The target was the RNA-binding protein KhpA: MKDLLELIAKNIVDNPSEVKVTKVEGSQSVILELEVADEDMGKVIGKKGRIAKAIRTVVKAAVTKKKKRVIVEIIQ

The starting binder was a nanobody, numbered sequentially along its chain: QLQLVESGGGLVQAGGSLRLSCTASGSALLMGWFRQGPGKEREFVAYILVKNGARYYADSVKGRFTISRDNAKNTLYLQMNSLKSEDTAVYYCAALSPSNLDEFVWGKGTRVTVSS

A model of the two together, with the target as the first chain:
């Protein structure tokens, strides 16, 4: 899942080398924290949050066998 | 309304190859393949981002399966090589429509049987 989120983000942003994904695993949830360059923040969010929403839908579907919630957080 | 039609399934011997197709009736942001084996839950196989062609694969199929897309025909492909018995499943085309980003649109599926 970390690799999928990295792939999507790096193909959207102008500064792929600044993309960093951190996995924070808990007992009932996995949080994927996405960092991008400040200037790329708008591209990852998209108009009215549509790109961020699409990213979350895609990541959730790829983990269909996991019992934990997967949460994607976009960090400034 | 976006609709997806799969084809190309069939019976193939282990070690063989098969190519699946999925034709879409409308726009998609992302397209992919999922599969459901006998007595198993539906599982992810591969994605492709429509705009830039970026691809992502499940670990179980990396190096053996290739996802691709023909933009002019609005058709998604899955080239499956080095098939194993555990690849036996109904394969579903899935797409994320710009009009509803909360859930995938699904095809009806095409059956792949890998015999030893």
């Amino acid at each position: 899942m970390k690799d999928l989120l990295e792939l999507i983000a790096k193909n959207i942003v102008d500064n792929p080398s600044e993309v960093k994904v951190t996995k924070v695993e808990g007992s009932q949830s996995v949080i994927l924290e996405l960092e991008v360059a400040d200037e790329d923040m708008g591209k990852v969010i998209g108009k009215k949050g549509r790109i961020a929403k699409a990213i979350r839908t895609v990541v959730k579907a790829a983990v269909t066998k996991k019992k934990k919630r997967v949460i994607v957080e976009i960090i400034q | 309304q976006l609709q997806l039609v799969e084809s190309g399934g069939g019976l193939v011997q282990a070690g063989g190859s098969l190519r699946l197709s999925c034709t879409a009736s409308g726009s998609a942001l992302l397209m992919g393949w999922f599969r459901q084996g006998p007595g198993k839950e539906r599982e992810f196989v591969a994605y492709i981002l429509v705009k830039n062609g970026a691809r992502y694969y499940a670990d179980s199929v990396k190096g053996r399966f290739t996802i691709s897309r023909d933009n002019a025909k609005n058709t998604l492909y899955l080239q499956m090589n080095s098939l194993k018995s555990e690849d036996t499943a109904v394969y579903y085309c899935a797409a994320l429509s710009p009009s509803n980003l909360d859930e995938f649109v699904w095809g009806k599926g095409t059956r792949v049987t890998v015999s030893s």

All structures and effects on binding were computed, not measured by experiment.

The first variant carried Leu101→Phe. Binder Leu101 lay against Arg50 and Ala54 on a target helix, and its backbone hydrogen-bonded to target Thr57. As a result of the mutation, predicted affinity decreased. The variant could not be placed reliably on KhpA, perhaps because a rigid aromatic ring fitted poorly where leucine had sat. The starting design remained the current lead.

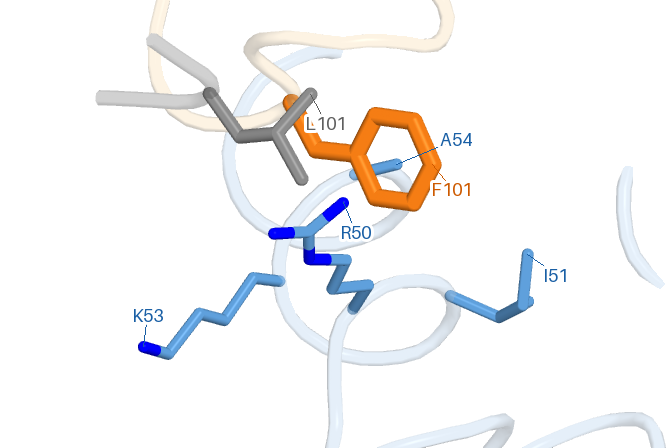
Leu101→Phe, with the old side chain in gray, the new in orange, and target Arg50, Ile51, Lys53 and Ala54 in blue. The close-ups each come from a single predicted structure, whose polar contacts are dashed; the description keeps to bonds found in a majority of the models.

Leu96→Ser replaced a binder side chain resting on target Ala54 and Thr57. With this mutation, the complex was expected to be less stable. No clear binding mode emerged; a small, polar serine probably could not cover the helix as leucine had.

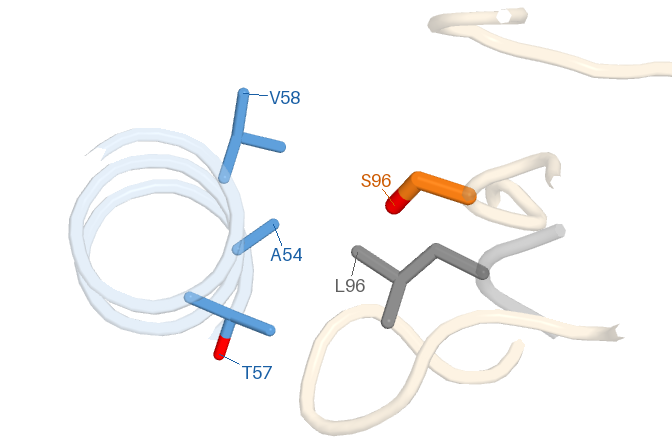
Leu96→Ser beside target Ala54, Thr57 and Val58.

Ala54→Gly removed the methyl group of the binder's own Ala54, which touched target Asn11. Carrying it, the binder was predicted to bind better than the current lead. Gly54 only grazed target Leu7, but binder Leu49 now met that leucine, while binder Tyr56 left it and hydrogen-bonded to the backbone of target Met1. Glycine's small size and flexibility may have let its neighbors resettle. This variant became the current lead.

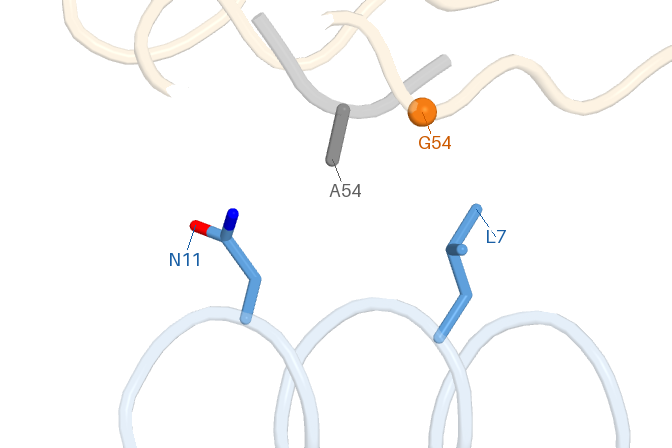
Binder Ala54→Gly near target Leu7 and Asn11.

The next variant combined Tyr47→Glu, Gly54→Ser, Tyr56→Phe and Leu96→Asp. Both binder tyrosines touched target Leu4 and hydrogen-bonded to the target backbone, Tyr47 at Val58 and Tyr56 at Met1. Gly54 lay near target Leu7, and Leu96 on target Ala54. The set amounted to a large downgrade in predicted binding, with no dependable pose. Placing carboxylates against nonpolar surface was a plausible cause, although no single mutation could be blamed.

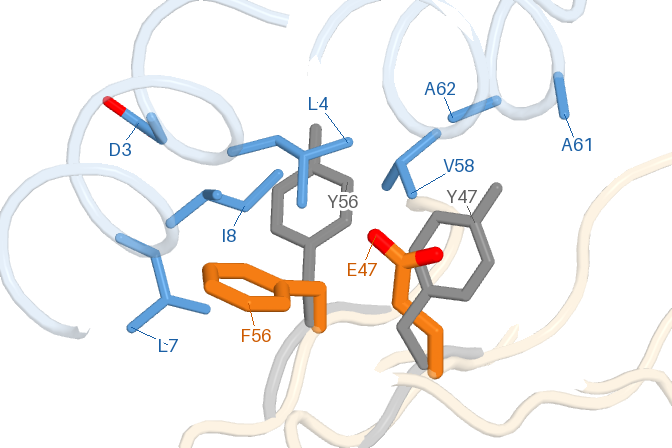
Tyr47→Glu and Tyr56→Phe, overlaid on the earlier pose, near target Asp3, Leu4, Leu7 and Val58.

Glu103→Ala removed a charge from a binder residue that only brushed target Thr57. In this variant, predicted recognition of KhpA was far poorer than in the current lead. The binder's placement became uncertain, which so slight a contact did not explain.

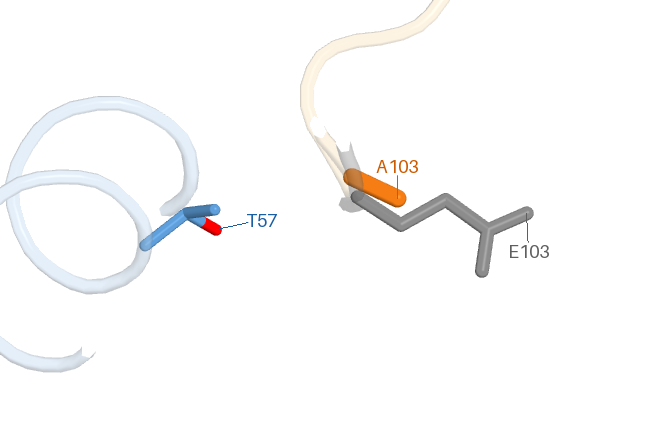
Glu103→Ala beside target Thr57.

Glu103→Gly removed the same side chain, at the edge of target Thr57, altogether. Relative to the current lead, computed affinity was sharply lowered, again without a reliable pose. Glutamate may have supported the binder's loop conformation in this background.

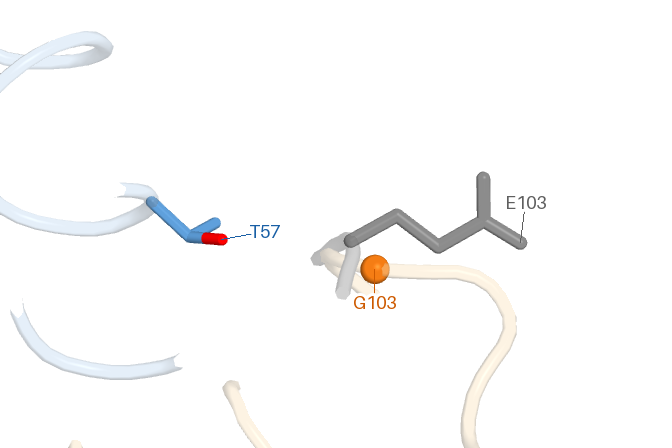
Glu103→Gly, overlaid on the earlier pose, beside target Thr57.

Leu96→Ser was then made in the Gly54 background, where the leucine rested on target Ala54. As a result, predicted affinity fell steeply. No convincing complex formed in the model, consistent with a need for nonpolar bulk here.

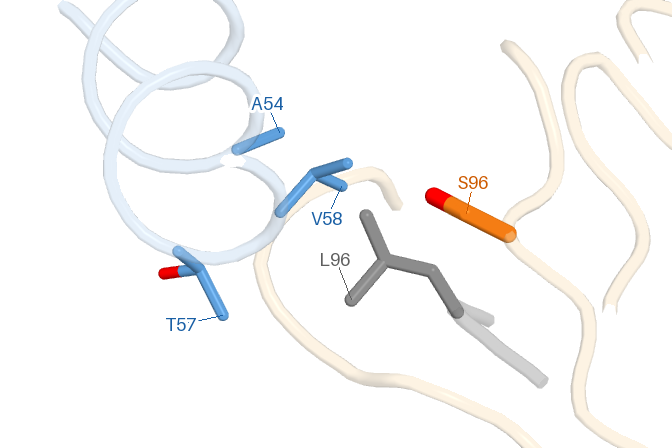
Leu96→Ser with target Ala54, Thr57 and Val58.

Another variant joined Tyr47→Ile, Leu96→Tyr, Leu101→Asp and Phe104→Leu. On the target, Tyr47 had contacted Leu4 and Val58, Leu96 had met Ala54, Leu101 had spanned Arg50 and Ala54, and Phe104 had covered Thr57, Val58 and Ala61. With these mutations, the complex was expected to be less stable. The binder shifted: Ile47 scarcely reached target Val58, Asp101 found no lasting partner, and the hydrogen bonds from positions 47 and 56 disappeared. Tyr96 still met target Ala54, and Leu104 target Thr57 and Val58. The individual effects could not be separated.

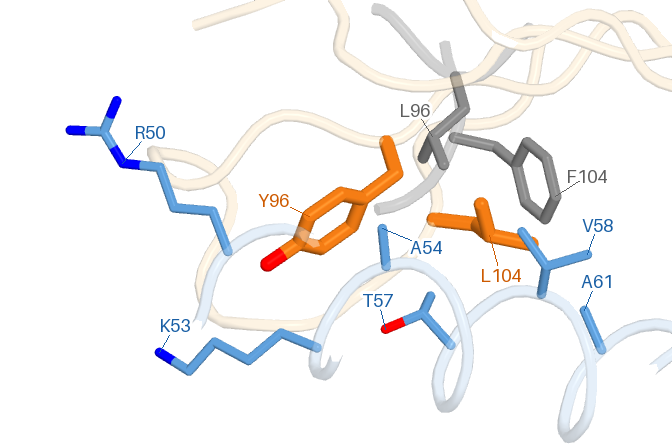
Phe104→Leu and Leu96→Tyr among target Ala54, Thr57, Val58 and Ala61.

Asp102→Glu lengthened a binder residue that formed a salt bridge with target Lys53 and, through its backbone, a hydrogen bond to target Thr57. Carrying it, the binder was predicted to bind far worse than the current lead, and its pose was unresolved. Because the charge was unchanged, the extra methylene group probably upset the local geometry.

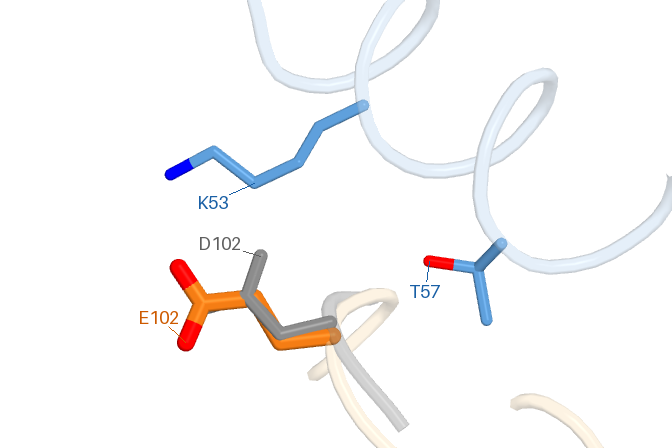
Asp102→Glu, overlaid on the earlier pose, near target Lys53 and Thr57.

Leu101→Asp put an acid where the binder's leucine lay against target Arg50 and Ala54. It was a severe downgrade in modelled binding and left no trustworthy pose. Despite the arginine's positive charge, this site seemed to favor a well-fitted hydrocarbon over an opposite charge.

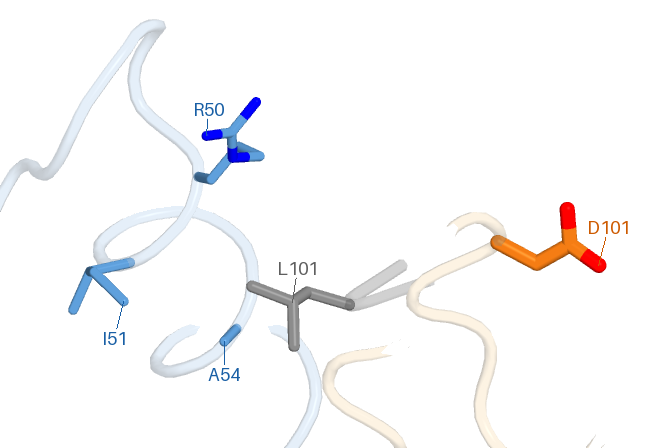
Leu101→Asp, overlaid on the earlier pose, near target Arg50, Ile51 and Ala54.

Leu30→Val, Arg55→Thr, Glu103→Ala and Phe104→Leu were introduced together. Binder Leu30 touched target Val58, Arg55 and Glu103 grazed target Leu7 and Thr57 respectively, and Phe104 covered target Thr57, Val58 and Ala61. In this variant, predicted recognition was greatly improved over the current lead. Val30, Thr55 and Ala103 kept their predecessors' contacts, while Leu104 retained only target Ala61. Binder Leu96 gained target Thr57 and Leu101 gained target Lys53, although Asp102 lost its backbone hydrogen bond.

The loop may have settled more snugly along the helix, but this comparison could credit no single mutation. Glu103→Ala, so costly alone, was tolerated in this company. All four mutations were carried forward.

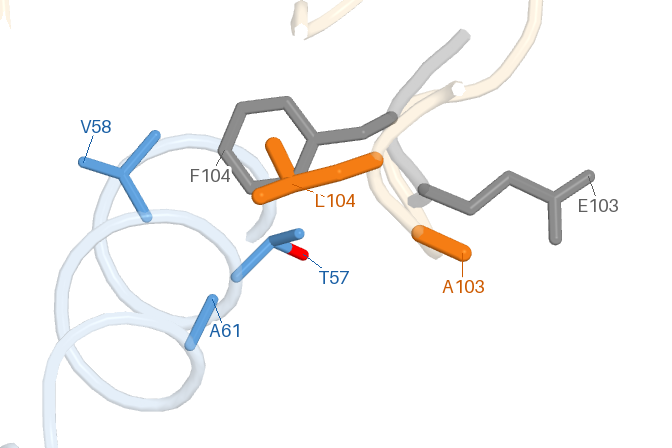
Phe104→Leu and Glu103→Ala beside target Thr57, Val58 and Ala61.

Leu96→Ile altered a binder residue now seated on target Ala54, Thr57 and Val58. Relative to the current lead, computed affinity was greatly lowered. Isoleucine touched the same residues, but binder Leu101 lost contact with target Lys53. Branching closer to the backbone may have disturbed the loop, suggesting that shape mattered as well as hydrophobicity.

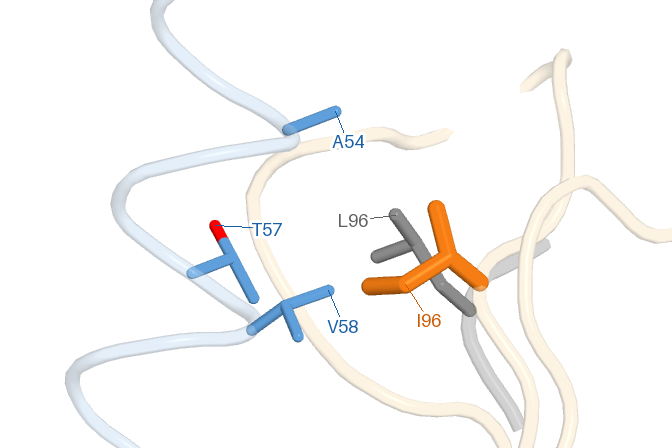
Leu96→Ile beside target Ala54, Thr57 and Val58.

Leu104→Phe restored the original ring where the binder's leucine touched target Ala61. As a result, predicted affinity decreased. Phenylalanine reached target Val58 as well as Ala61, so broader contact did not mean a better fit. This reversal isolated a benefit of Leu104, whose smaller side chain perhaps left more room for its neighbors.

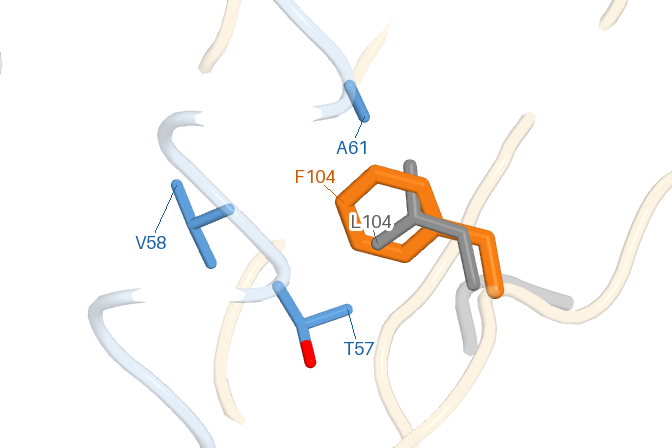
Leu104→Phe beside target Thr57, Val58 and Ala61.

The next variant combined Tyr56→His, Asp102→Tyr, Ala103→Arg and Leu104→Asp. Binder Tyr56 lay on target Met1, Asp3 and Leu4, Asp102 paired with target Lys53, Ala103 skimmed target Thr57, and Leu104 met target Ala61. With these mutations, the complex was expected to be far less stable, and no definite pose was found. Removing the salt bridge and putting charge at a nonpolar contact could both have contributed.

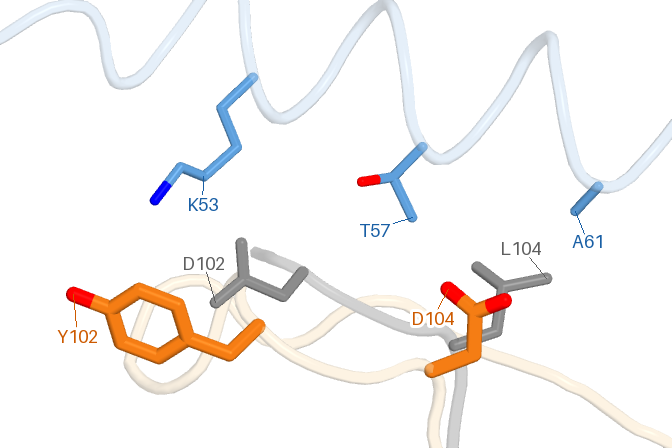
Asp102→Tyr and Leu104→Asp, overlaid on the earlier pose, near target Lys53, Thr57 and Ala61.

Ala103→Glu returned glutamate to a binder position that hardly touched target Thr57. Carrying it, the binder was predicted to bind much like the current lead, and alanine was kept. The contact remained marginal. Ala103 therefore seemed unnecessary for the earlier gain, and the importance of this position apparently depended on the surrounding sequence.

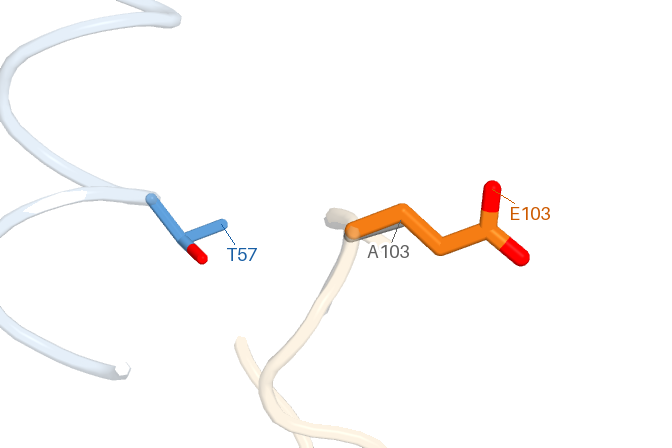
Ala103→Glu beside target Thr57.

Tyr56→Trp, Leu96→Trp, Leu101→Glu and Asp102→Gln were made together. Binder Tyr56 had held the target's N-terminus, both leucines had lined the helix around target Ala54, and Asp102 had paired with target Lys53. The combination was a large downgrade in predicted binding. Trp56 kept target Asp3 and Leu4 but lost Met1, and Trp96 met target Ile51 and Ala54. Glu101 formed a salt bridge with target Arg50, whereas Gln102 had no stable partner. Binder Pro98 lost its backbone hydrogen bond to that arginine, and Leu104 left target Ala61. The new ion pair apparently could not offset these losses.

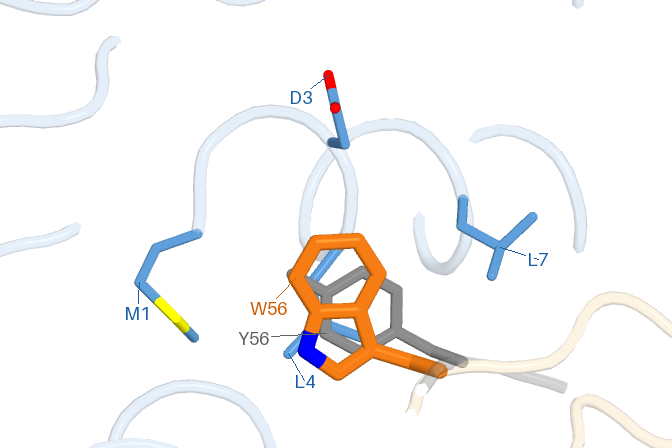
Tyr56→Trp among target Met1, Asp3, Leu4 and Leu7.

Tyr47→Met replaced a binder residue that lay against target Leu4, Val58 and Ala62 and hydrogen-bonded to the Val58 backbone. In this variant, predicted recognition was far poorer than in the current lead. Methionine kept target Leu4 and Val58 but lost Ala62 and the hydrogen bond. A flexible nonpolar chain probably could not stand in for a ring bearing a hydroxyl group.

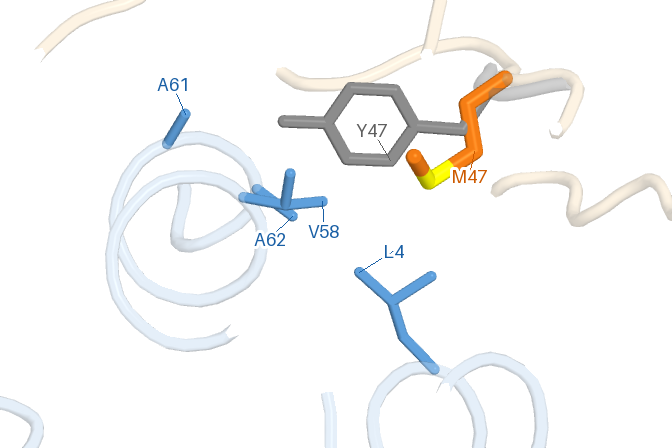
Tyr47→Met among target Leu4, Val58, Ala61 and Ala62.

The best design carried Leu30→Val, Ala54→Gly, Arg55→Thr, Glu103→Ala and Phe104→Leu. It was predicted to bind far better than the starting nanobody, with moderate confidence in its interface.

Its sequence was: QLQLVESGGGLVQAGGSLRLSCTASGSALVMGWFRQGPGKEREFVAYILVKNGGTYYADSVKGRFTISRDNAKNTLYLQMNSLKSEDTAVYYCAALSPSNLDALVWGKGTRVTVSS

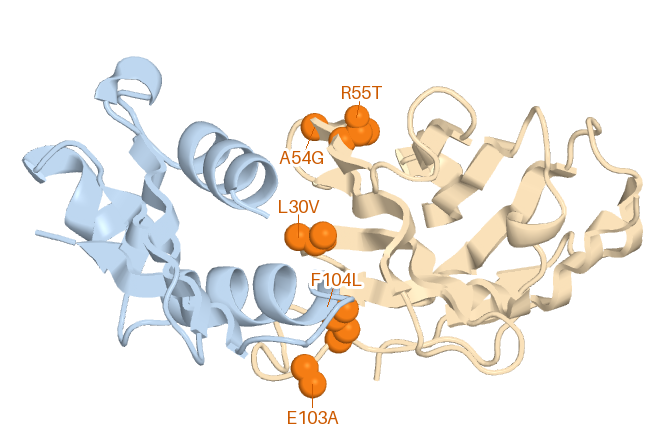
The final complex, with KhpA in pale blue, the binder in pale orange and the mutated side chains as orange spheres.

Overall, the predictions favored closely fitted aliphatic side chains along the target helix from Arg50 to Ala62: binder Leu96 on target Ala54, Thr57 and Val58, Leu101 on target Arg50, Lys53 and Ala54, and Leu104 on target Ala61. They also favored precise polar contacts, with the short Asp102 pairing with target Lys53 and Tyr47 bonding to the backbone of target Val58. Near the target's N-terminus, glycine was preferred to alanine at binder position 54, and Tyr56 held target Met1, Asp3 and Leu4, although it was never mutated alone. The predictions argued against serine or isoleucine at binder position 96, phenylalanine or aspartate at 101, a longer acid at 102, phenylalanine at 104 and methionine at 47. Position 103 accepted alanine in one background but not in another, so even marginal contacts had to be judged in context.